Target, the GST N-terminal domain of FtsZ-localized protein A from Caulobacter vibrioides: VERTLHHFPLDPASRQVRLALGEKRLPFVEMQVRYWEMPPEFTSLNPSGMPPVLVETKHQRNLVICETRAILEHIEETETEPP

Starting antibody Fv, numbered sequentially along each chain: VH: EVQLVESGGGLVQPGGSLRLSCAASGFDFFNYRMNWVRQAPGKGLEWVGEINAKLVGYTTHYAESVKGRFTISRDDSKNSLYLQMNSLKTEDTAVYYCARQNNLIIPGGDNPDYDGPWGQGTTVTVSS VL: DIVMTQTPLSLSVTPGQPASISCKSSQSLQSDDGTNYLNWVLQKPGQSPQRLIYEASNRDSGVPDRFSGSGSGTDFTLKISRVEAEDVGVYYCMQDYSPLTFGQGTKLEIK

This is the structural model for those sequences.
């Protein structure tokens, strides 16, 4: 599974997801998003227009997970250790 | 309404170069993985390569037969896909198609059905 | 690379009769959720390829219900319950579990 995190470094929710991925030792590529510019490739995937957004690529499929709580729950379901 | 139109084919000598274009319309081109597929005269379909969407960093992958000679690129602002072909060989003679691949999964979406439109193709002939 | 093997490579059918095409992959095409990333593509004479079936068994919009796909893992089948003249062409299985690969094609002809 390849992971790409669309985030902004100073956004607290983005930091929370970065820390959760690091705690689970899950590698990921960071893509910084200037969400205030409302780039269409970001806003088309995420109705809120806000980071973070996690993209998981497996078997040529890009699963887009929006909303901080949904991302964190998904990470926990995918990798149970450590809690 | 979804359309893909290839162009740029022609006759070229072995060792030459050619650049193909694919113009996309009727969909949000920037969200899709795009592929080049070719068909030599009287032969089956052969995958050439792919380029991913921006959301995963525009990564590319190539068939071994073209690796190092062909380069795929895209310009999302122009809804265009490109295939740069260098060091062409007679076995590269084919009709070249562009094809979109919609592998985007958004939870809560319930319509993953995608037409997989292919272009009409552009012919490349590599001959002395 | 996932190798796709089709049989038969040529099929000659009387109109109204059924047809069946087999496709075997060198690796499983089944994802963790049970979805099989196998497609069937038809290229009619003089035309671009068009997808008929995706995810092994789902018909694309506008594809007649006489076409059906089945199978899982490494073994897949396309069936046409009643072949019609417009079904003539070359049928390819194609996997999109990894970078795309195609079977050799099966040419369908009318007797």
């Amino acid at each position: 599974v390849e992971r790409t995190l669309h985030h902004f470094p100073l956004d607290p929710a983005s930091r929370q997801v970065r820390l959760a991925l690091g705690e689970k030792r899950l590698p990921f590529v960071e893509m910084q998003v200037r969400y205030w510019e409302m780039p269409p490739e970001f806003t088309s995937l995420n109705p809120s227009g806000m980071p973070p957004v996690l993209v998981e690529t497996k078997h040529q499929r890009n699963l887009v997970i929006c909303e901080t709580r949904a991302i964190l729950e998904h990470i926990e379901e995918t990798e149970t250790e450590p809690p | 309404e979804v359309q893909l139109v290839e162009s740029g084919g022609g006759l070229v000598q072995p060792g030459g170069s050619l650049r193909l274009s694919c113009a996309a319309s009727g969909f949000d081109f920037f969200n899709y993985r795009m592929n080049w597929v070719r068909q030599a005269p009287g032969k089956g379909l052969e995958w050439v390569g792919e380029i991913n969407a921006k959301l995963v960093g525009y990564t590319t992958h190539y068939a071994e037969s073209v690796k190092g000679r062909f380069t795929i690129s895209r310009d999302d602002s122009k809804n265009s896909l490109y295939l740069q072909m260098n060091s062409l060989k007679t076995e590269d003679t084919a009709v070249y198609y562009c094809a979109r691949q919609n592998n985007l999964i958004i939870p809560g979406g319930d319509n993953p059905d995608y037409d997989g439109p292919w272009g009409q193709g552009t012919t490349v002939t590599v001959s002395s | 690379d996932i190798v796709m093997t089709q049989t038969p490579l040529s099929l000659s059918v009387t109109p109204g009769q059924p047809a069946s095409i087999s496709c075997k992959s060198s690796q499983s095409l089944q994802s963790d959720d049970g979805t099989n990333y196998l497609n069937w593509v038809l290229q009619k004479p003089g035309q671009s390829p068009q997808r008929l079936i995706y995810e092994a068994s789902n018909r694309d919009s506008g594809v007649p219900d006489r076409f059906s796909g089945s199978g899982s893992g490494t073994d897949f089948t396309l069936k046409i319950s009643r072949v019609e003249a417009e079904d003539v062409g070359v049928y390819y299985c194609m996997q999109d579990y990894s970078p795309l690969t195609f079977g050799q094609g099966t040419k369908l002809e009318i007797k």

All structures and binding effects described here were predicted by computation, and none was measured.

## Round 1

Heavy p.Asn103Tyr sharply decreased predicted affinity relative to the starting design, which served as the reference until a variant surpassed it. In CDR-H3, Asn103 had hydrogen-bonded to the backbones of target Gln60 and Asn62 and rested against Arg61. The tyrosine variant could not be placed reliably on the target, perhaps because the ring was too bulky.

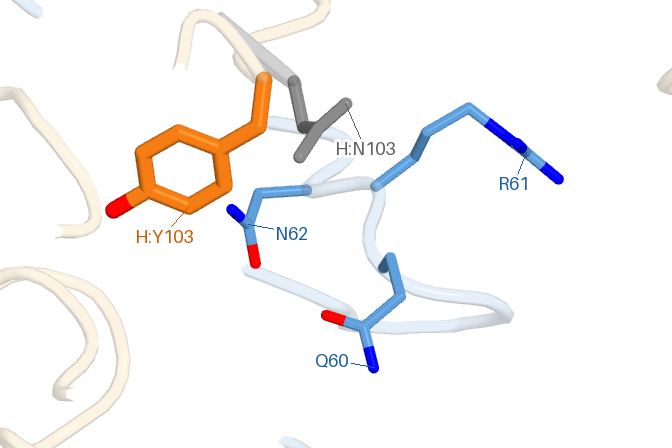
Heavy p.Asn103Tyr with target Gln60, Arg61 and Asn62, showing the old side chain in gray, the new one in orange and target residues in blue. Here and below, any dashes link polar atoms that lie close in one sampled model; some don't hold up in repeat predictions, and the text doesn't count them.

## Round 2

With heavy p.Asn103Gln + heavy p.Leu104Thr + light p.Leu100Asn, predicted affinity decreased. Heavy Gln103 preserved the hydrogen bonds, but Thr104 lay against target Asn62, giving up leucine's contacts with Leu45 and Val64. Light Asn100 only grazed target Gln60. Lost hydrophobic packing was a plausible cause, although the edits were not separated.

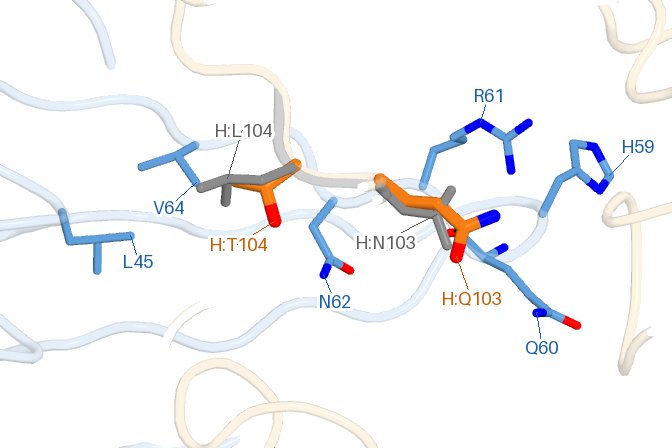
Heavy p.Asn103Gln + heavy p.Leu104Thr with target Leu45, Gln60, Asn62 and Val64.

## Round 3

Heavy p.Phe30Tyr left predicted affinity about the same and was not kept. This CDR-H1 ring still covered target Pro40 and Glu41, though no longer Ser44. The helix seemed to accept either aromatic residue, gaining little from a hydroxyl.

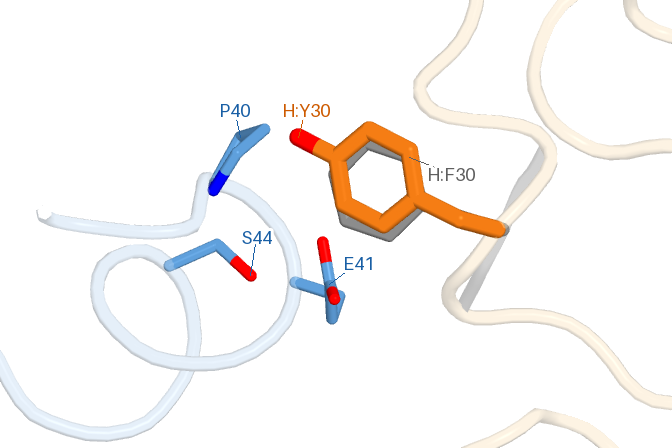
Heavy p.Phe30Tyr beside target Pro40, Glu41 and Ser44.

## Round 4

Light p.Asp32Gln brought a slight decrease in predicted affinity. A salt bridge from CDR-L1 to target Lys58 became a hydrogen bond. The neutral amide still reached the lysine, so the small penalty probably reflected the missing charge attraction.

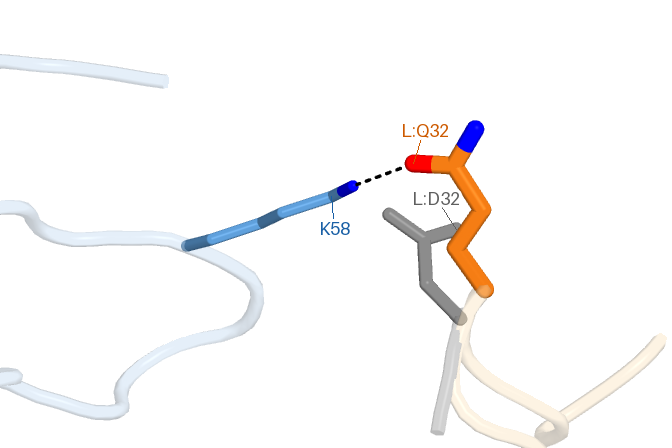
Light p.Asp32Gln with target Lys58.

## Round 5

After light p.Ser98Ala, predicted affinity was essentially unchanged, and the reference stood. Both versions of this CDR-L3 residue merely brushed target Gln60, suggesting that the hydroxyl mattered little. Heavy Arg33 lost its hydrogen bond to the target Gln60 backbone without evident cost.

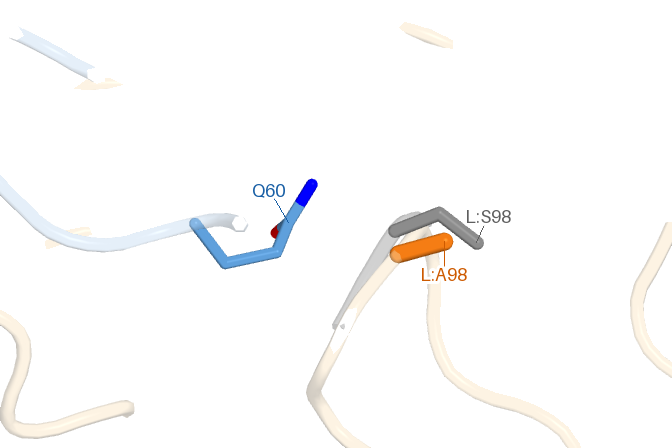
Light p.Ser98Ala near target Gln60.

## Round 6

The combination heavy p.Asn31Ile + light p.Tyr97Thr + light p.Pro99Ser decreased predicted affinity. Heavy Ile31 could not reproduce the hydrogen bond to target Ser44, and light Thr97 lost both the packing and the hydrogen bond with target His59. Light position 99 remained peripheral. Heavy Arg33 also approached the like charge of target Arg61, leaving several possible causes.

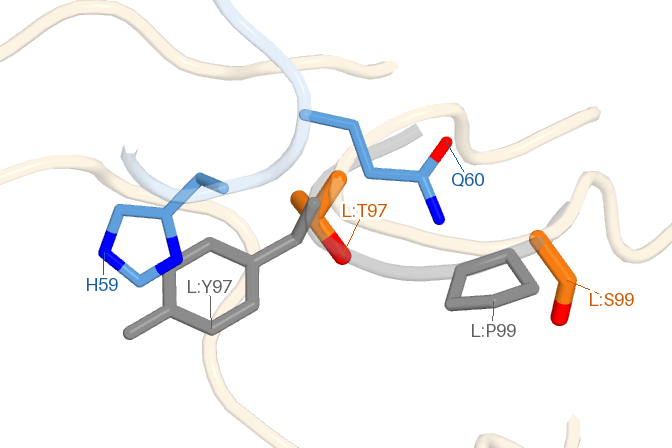
Light p.Tyr97Thr + light p.Pro99Ser with target His59 and Gln60.

## Round 7

Heavy p.Arg33Met increased predicted affinity, and the variant became the reference. In CDR-H1, arginine had leaned on target Gln60 and hydrogen-bonded to its backbone, whereas methionine hardly reached it. Meanwhile, heavy Asn52 gained a hydrogen bond to target Asn62. Removing a positive charge near target Arg61 may have been worth more than the contacts surrendered.

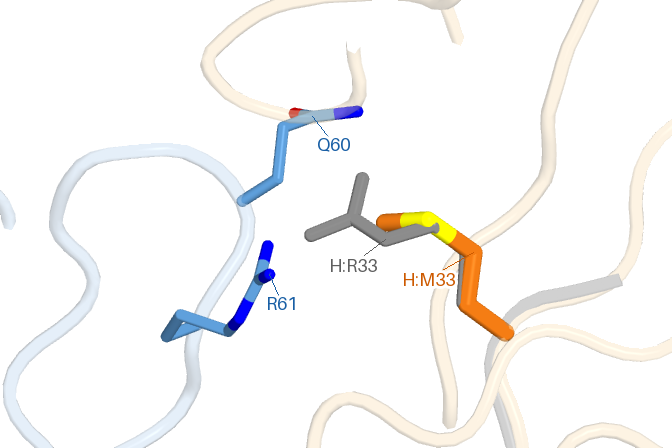
Heavy p.Arg33Met with target Gln60 and Arg61.

## Round 8

Heavy p.Phe30Tyr + heavy p.Gly57Leu made no appreciable difference to predicted affinity and was set aside. Tyr30 retained the contacts with target Pro40, Glu41 and Ser44, while Leu57 in CDR-H2 settled against target Met31. Covering this additional nonpolar surface brought no apparent benefit.

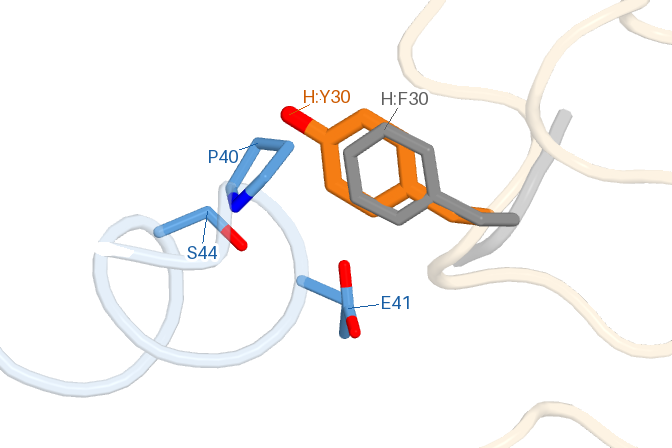
Heavy p.Phe30Tyr with target Pro40, Glu41 and Ser44.

## Round 9

With light p.Leu100Pro, predicted affinity decreased. The CDR-L3 leucine had made no persistent target contact, and proline only skimmed target Gln60, so direct contacts did not explain the result. Proline may have altered the loop's shape or its support within the antibody.

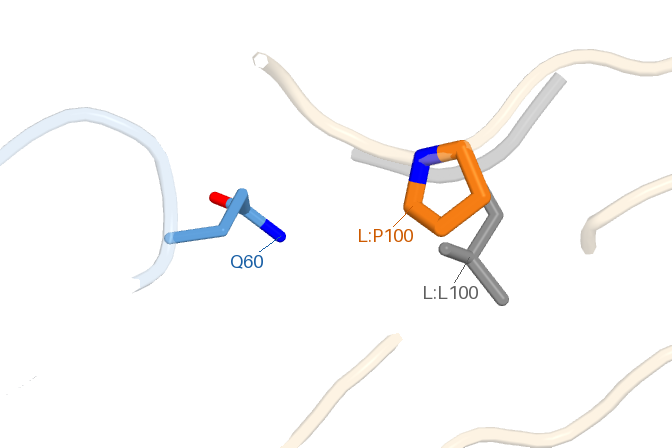
Light p.Leu100Pro near target Gln60.

## Round 10

Following heavy p.Pro112Ile + heavy p.Tyr114Asp + light p.Gln30Val, predicted affinity held level and the reference was retained. None of these CDR-H3 and CDR-L1 positions consistently touched the target before or after. Elsewhere, heavy Met33 and Glu50 gained packing against target Gln60, while light Tyr97 lost its hydrogen bond to target His59.

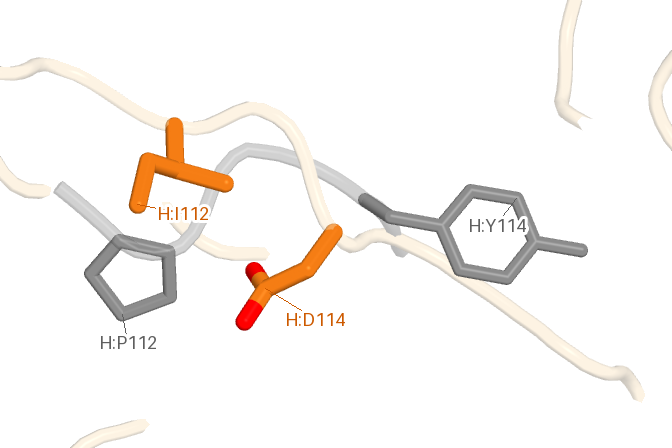
Heavy p.Pro112Ile + heavy p.Tyr114Asp, with no target residue near enough to draw.

## Round 11

Heavy p.Leu104Ile decreased predicted affinity. Both isomers contacted target Leu45, but the surroundings shifted: among other changes, heavy Asn103 lost its packing against target Arg61, as did heavy Leu55 against target Asn62. Isoleucine, like the threonine in round 2, branches next to the backbone, which may suit this part of CDR-H3 poorly.

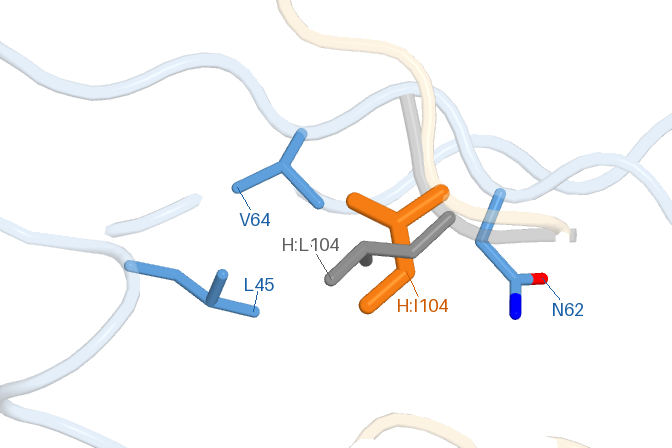
Heavy p.Leu104Ile among target Leu45, Asn62 and Val64.

## Round 12

For heavy p.Asn31Thr + light p.Pro99Val, predicted affinity roughly matched the reference, and neither edit was kept. Heavy Thr31 lost the hydrogen bond to target Ser44, and light Val99, like proline, scarcely met target Gln60. The Ser44 bond therefore looked dispensable in this setting.

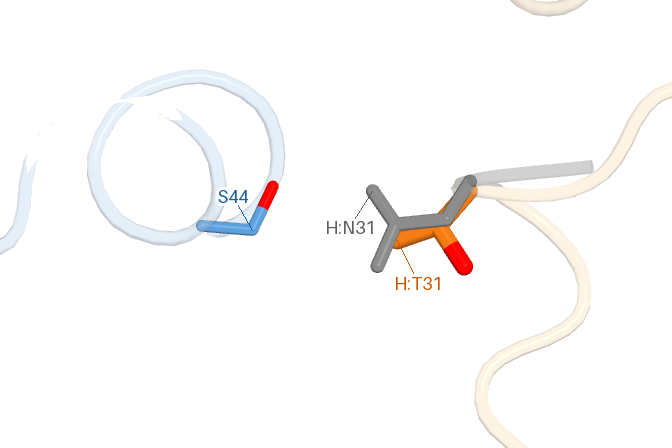
Heavy p.Asn31Thr beside target Ser44.

## Round 13

Heavy p.Phe30Tyr + heavy p.Ala53Leu + heavy p.Pro112Ile gave a slight increase in predicted affinity, and all three entered the reference. Tyr30 lay on target Pro40 and Glu41 but left Ser44, Leu53 in CDR-H2 made a new glancing contact with target Asn62, and Ile112 had no lasting contact. Heavy Leu55 shifted its packing from target Asn62 to His6. The edits at 30 and 112 had appeared in neutral variants, but Leu53 was never tested alone, so the source of the gain remained uncertain.

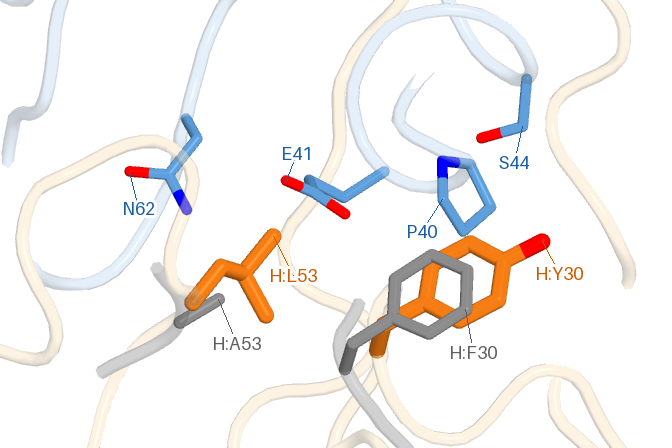
Heavy p.Phe30Tyr + heavy p.Ala53Leu with target Pro40, Glu41, Ser44 and Asn62.

## Round 14

Heavy p.Leu55Glu + heavy p.Val56Gly + light p.Leu100Asn caused a large decrease in predicted affinity. Both CDR-H2 positions lost contact with target Val55, while light Asn100 grazed target Gln60. New hydrogen bonds, including heavy Glu55 to the target Phe42 backbone and heavy Gly56 to target Thr4, did not compensate. Removing nonpolar packing and placing a carboxylate beside target Leu45 and Glu41 were both plausible penalties.

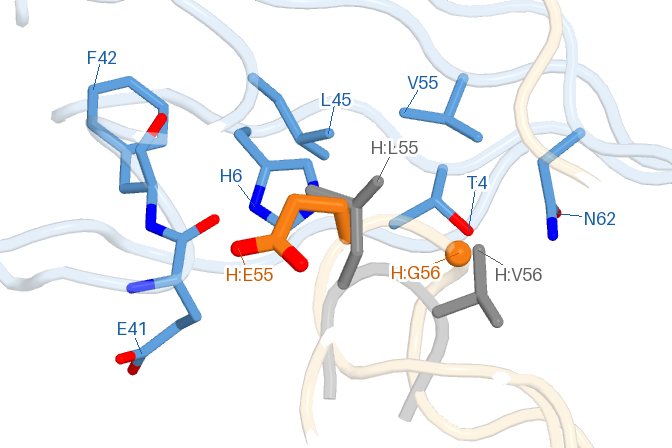
Heavy p.Leu55Glu + heavy p.Val56Gly with target Thr4, His6, Glu41, Phe42, Leu45 and Val55.

## Round 15

With heavy p.Ile106Leu + light p.Tyr37Gln, predicted affinity increased slightly, and the pair joined the reference. Leu106 in CDR-H3 nestled against target Leu45 and Val64, which isoleucine had only brushed. Gln37 in CDR-L1 kept the contact with target Arg61 and added a hydrogen bond to the His59 backbone. Either gain might have offset losses elsewhere, including the bond from heavy Asn31 to target Ser44.

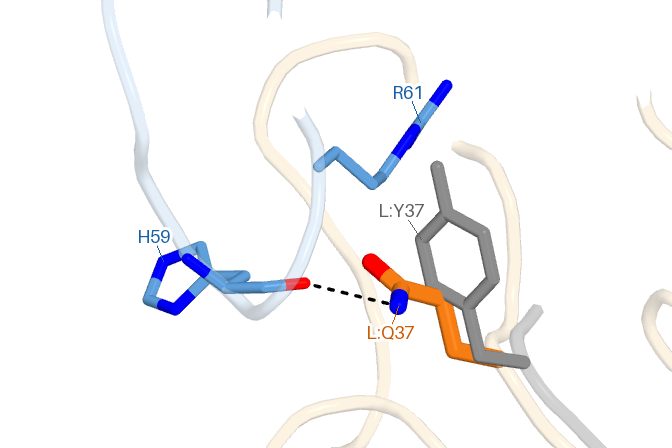
Light p.Tyr37Gln with target His59 and Arg61.

## Round 16

Heavy p.Asn52Asp + light p.Thr35Asn + light p.Tyr97Phe decreased predicted affinity. Heavy Asp52 still bonded to target Asn62, while light Asn35 lost a faint contact with target Arg61. Light Phe97 stayed against target His59 but lacked the hydroxyl to bond with it. Light Asp32 and Gln37 also lost their links to target Lys58 and His59, suggesting a wider disturbance of the polar contacts.

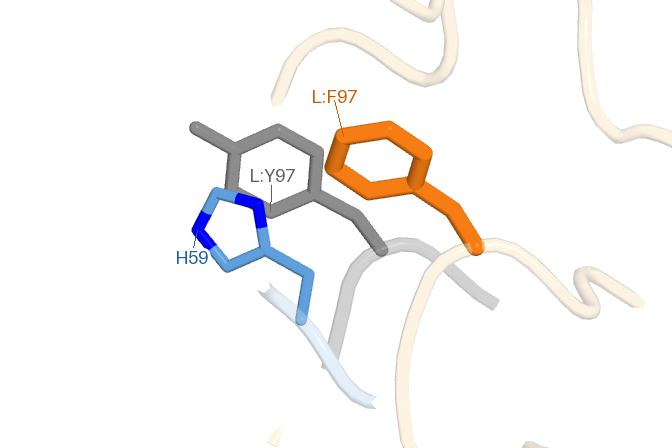
Light p.Tyr97Phe beside target His59.

## Round 17

After heavy p.Asn31Phe + light p.Tyr97Phe, predicted affinity decreased. Heavy Phe31 made fuller contact with the target helix at Glu41 and Ser44, but heavy Lys54 lost its salt bridge to Glu41, possibly displaced by the ring. Light Phe97 left target His59 for Arg61. Either change could have been responsible.

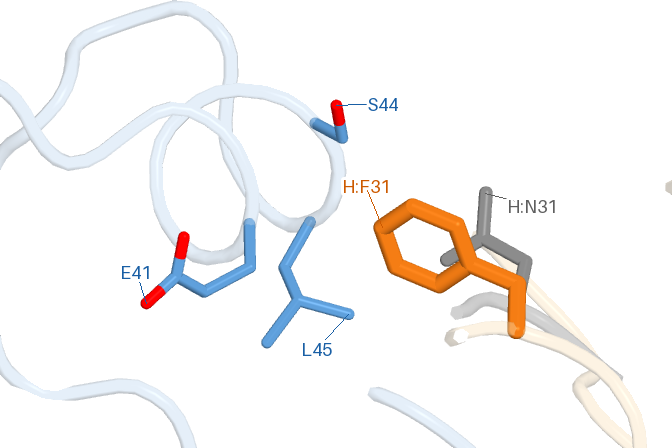
Heavy p.Asn31Phe with target Glu41, Ser44 and Leu45.

## Round 18

Heavy p.Asn103His + heavy p.Ile105Trp + light p.Gln37Ser greatly decreased predicted affinity. CDR-H3 kept its backbone bonds to target Asn62 and Val64, but heavy Leu106 came away from target Leu45, and heavy Leu55 from target Val55. The bulkier rings may have disrupted the fit. The short light Ser37 also lost the bond to target His59, and the salt bridge to target Lys58 disappeared.

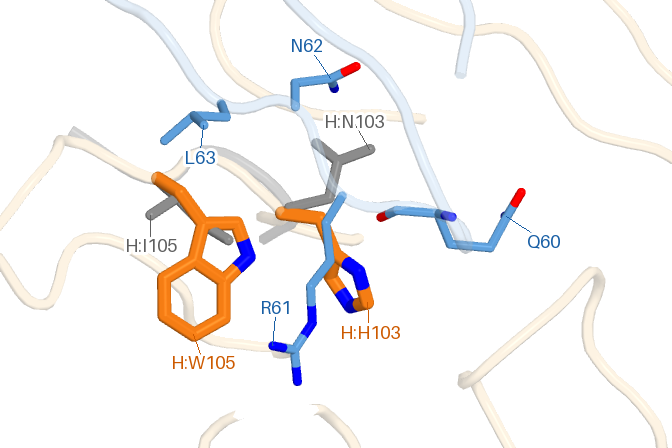
Heavy p.Asn103His + heavy p.Ile105Trp along target Gln60, Arg61, Asn62 and Leu63.

## Round 19

Heavy p.Leu55Ile increased predicted affinity and was adopted. Isoleucine preserved the backbone hydrogen bond to target His6 and the packing against His6 and Leu45, while exchanging Val55 for Glu41. Heavy Asn31 regained its bond to target Ser44. Glutamate had touched the same residues in round 14, so the benefit probably depended on a side chain that was nonpolar as well as suitably shaped.

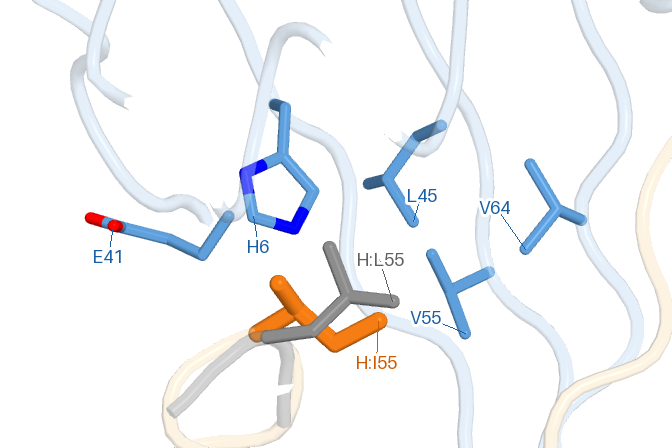
Heavy p.Leu55Ile among target His6, Glu41, Leu45, Val55 and Val64.

## Final design

The round 19 variant was the best overall, with a large increase in predicted affinity over the start. It carried heavy p.Phe30Tyr + p.Arg33Met + p.Ala53Leu + p.Leu55Ile + p.Ile106Leu + p.Pro112Ile, together with light p.Tyr37Gln, and its interface was modelled with confidence.

Final sequence: VH: EVQLVESGGGLVQPGGSLRLSCAASGFDFYNYMMNWVRQAPGKGLEWVGEINLKIVGYTTHYAESVKGRFTISRDDSKNSLYLQMNSLKTEDTAVYYCARQNNLILPGGDNIDYDGPWGQGTTVTVSS VL: DIVMTQTPLSLSVTPGQPASISCKSSQSLQSDDGTNQLNWVLQKPGQSPQRLIYEASNRDSGVPDRFSGSGSGTDFTLKISRVEAEDVGVYYCMQDYSPLTFGQGTKLEIK

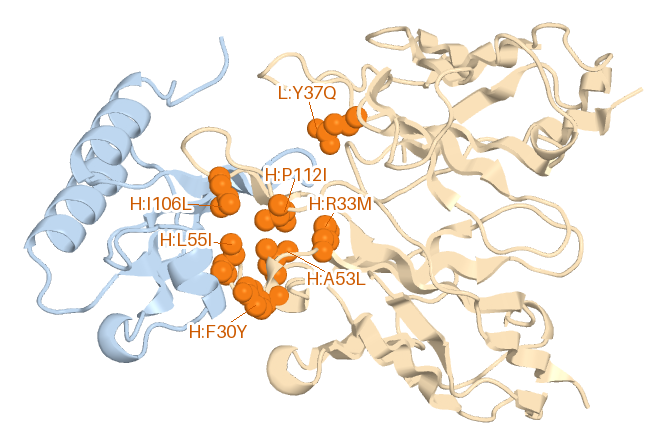
The final complex, with the target in pale blue, the binder in pale orange and side chains that differ from the start as orange spheres.

## What the predictions favored

The predictions favored a CDR-H3 that paired its backbone with target Asn62 and Val64 through heavy Asn103 and Ile105, with leucines at heavy 104 and 106 covering the hydrophobic patch of target Leu45 and Val64. In CDR-H2, nonpolar Ile55 suited target His6 and Leu45, Val56 covered target Val55, and Lys54 paired with target Glu41. Heavy 30 accepted phenylalanine or tyrosine, and heavy 33 did better with neutral methionine than with arginine.

Target residues Lys58 to Arg61 were best matched by acidic and polar partners. Light Asp32 and Asp33 formed salt bridges with target Lys58 and Arg61, while light Gln37 and Tyr97 hydrogen-bonded to target His59. Every variant replacing light Tyr97 had lower predicted affinity, although all carried other edits and its hydrogen bond sometimes vanished without cost.

The predictions argued against enlarging heavy 103, branching next to the backbone at heavy 104, neutralizing light Asp32 or replacing light Leu100. On the weaker evidence of combined edits, they also disfavored an acid at heavy 55, glycine at heavy 56 and tryptophan at heavy 105. Suitable shape and charge appeared to matter more than simply adding contacts.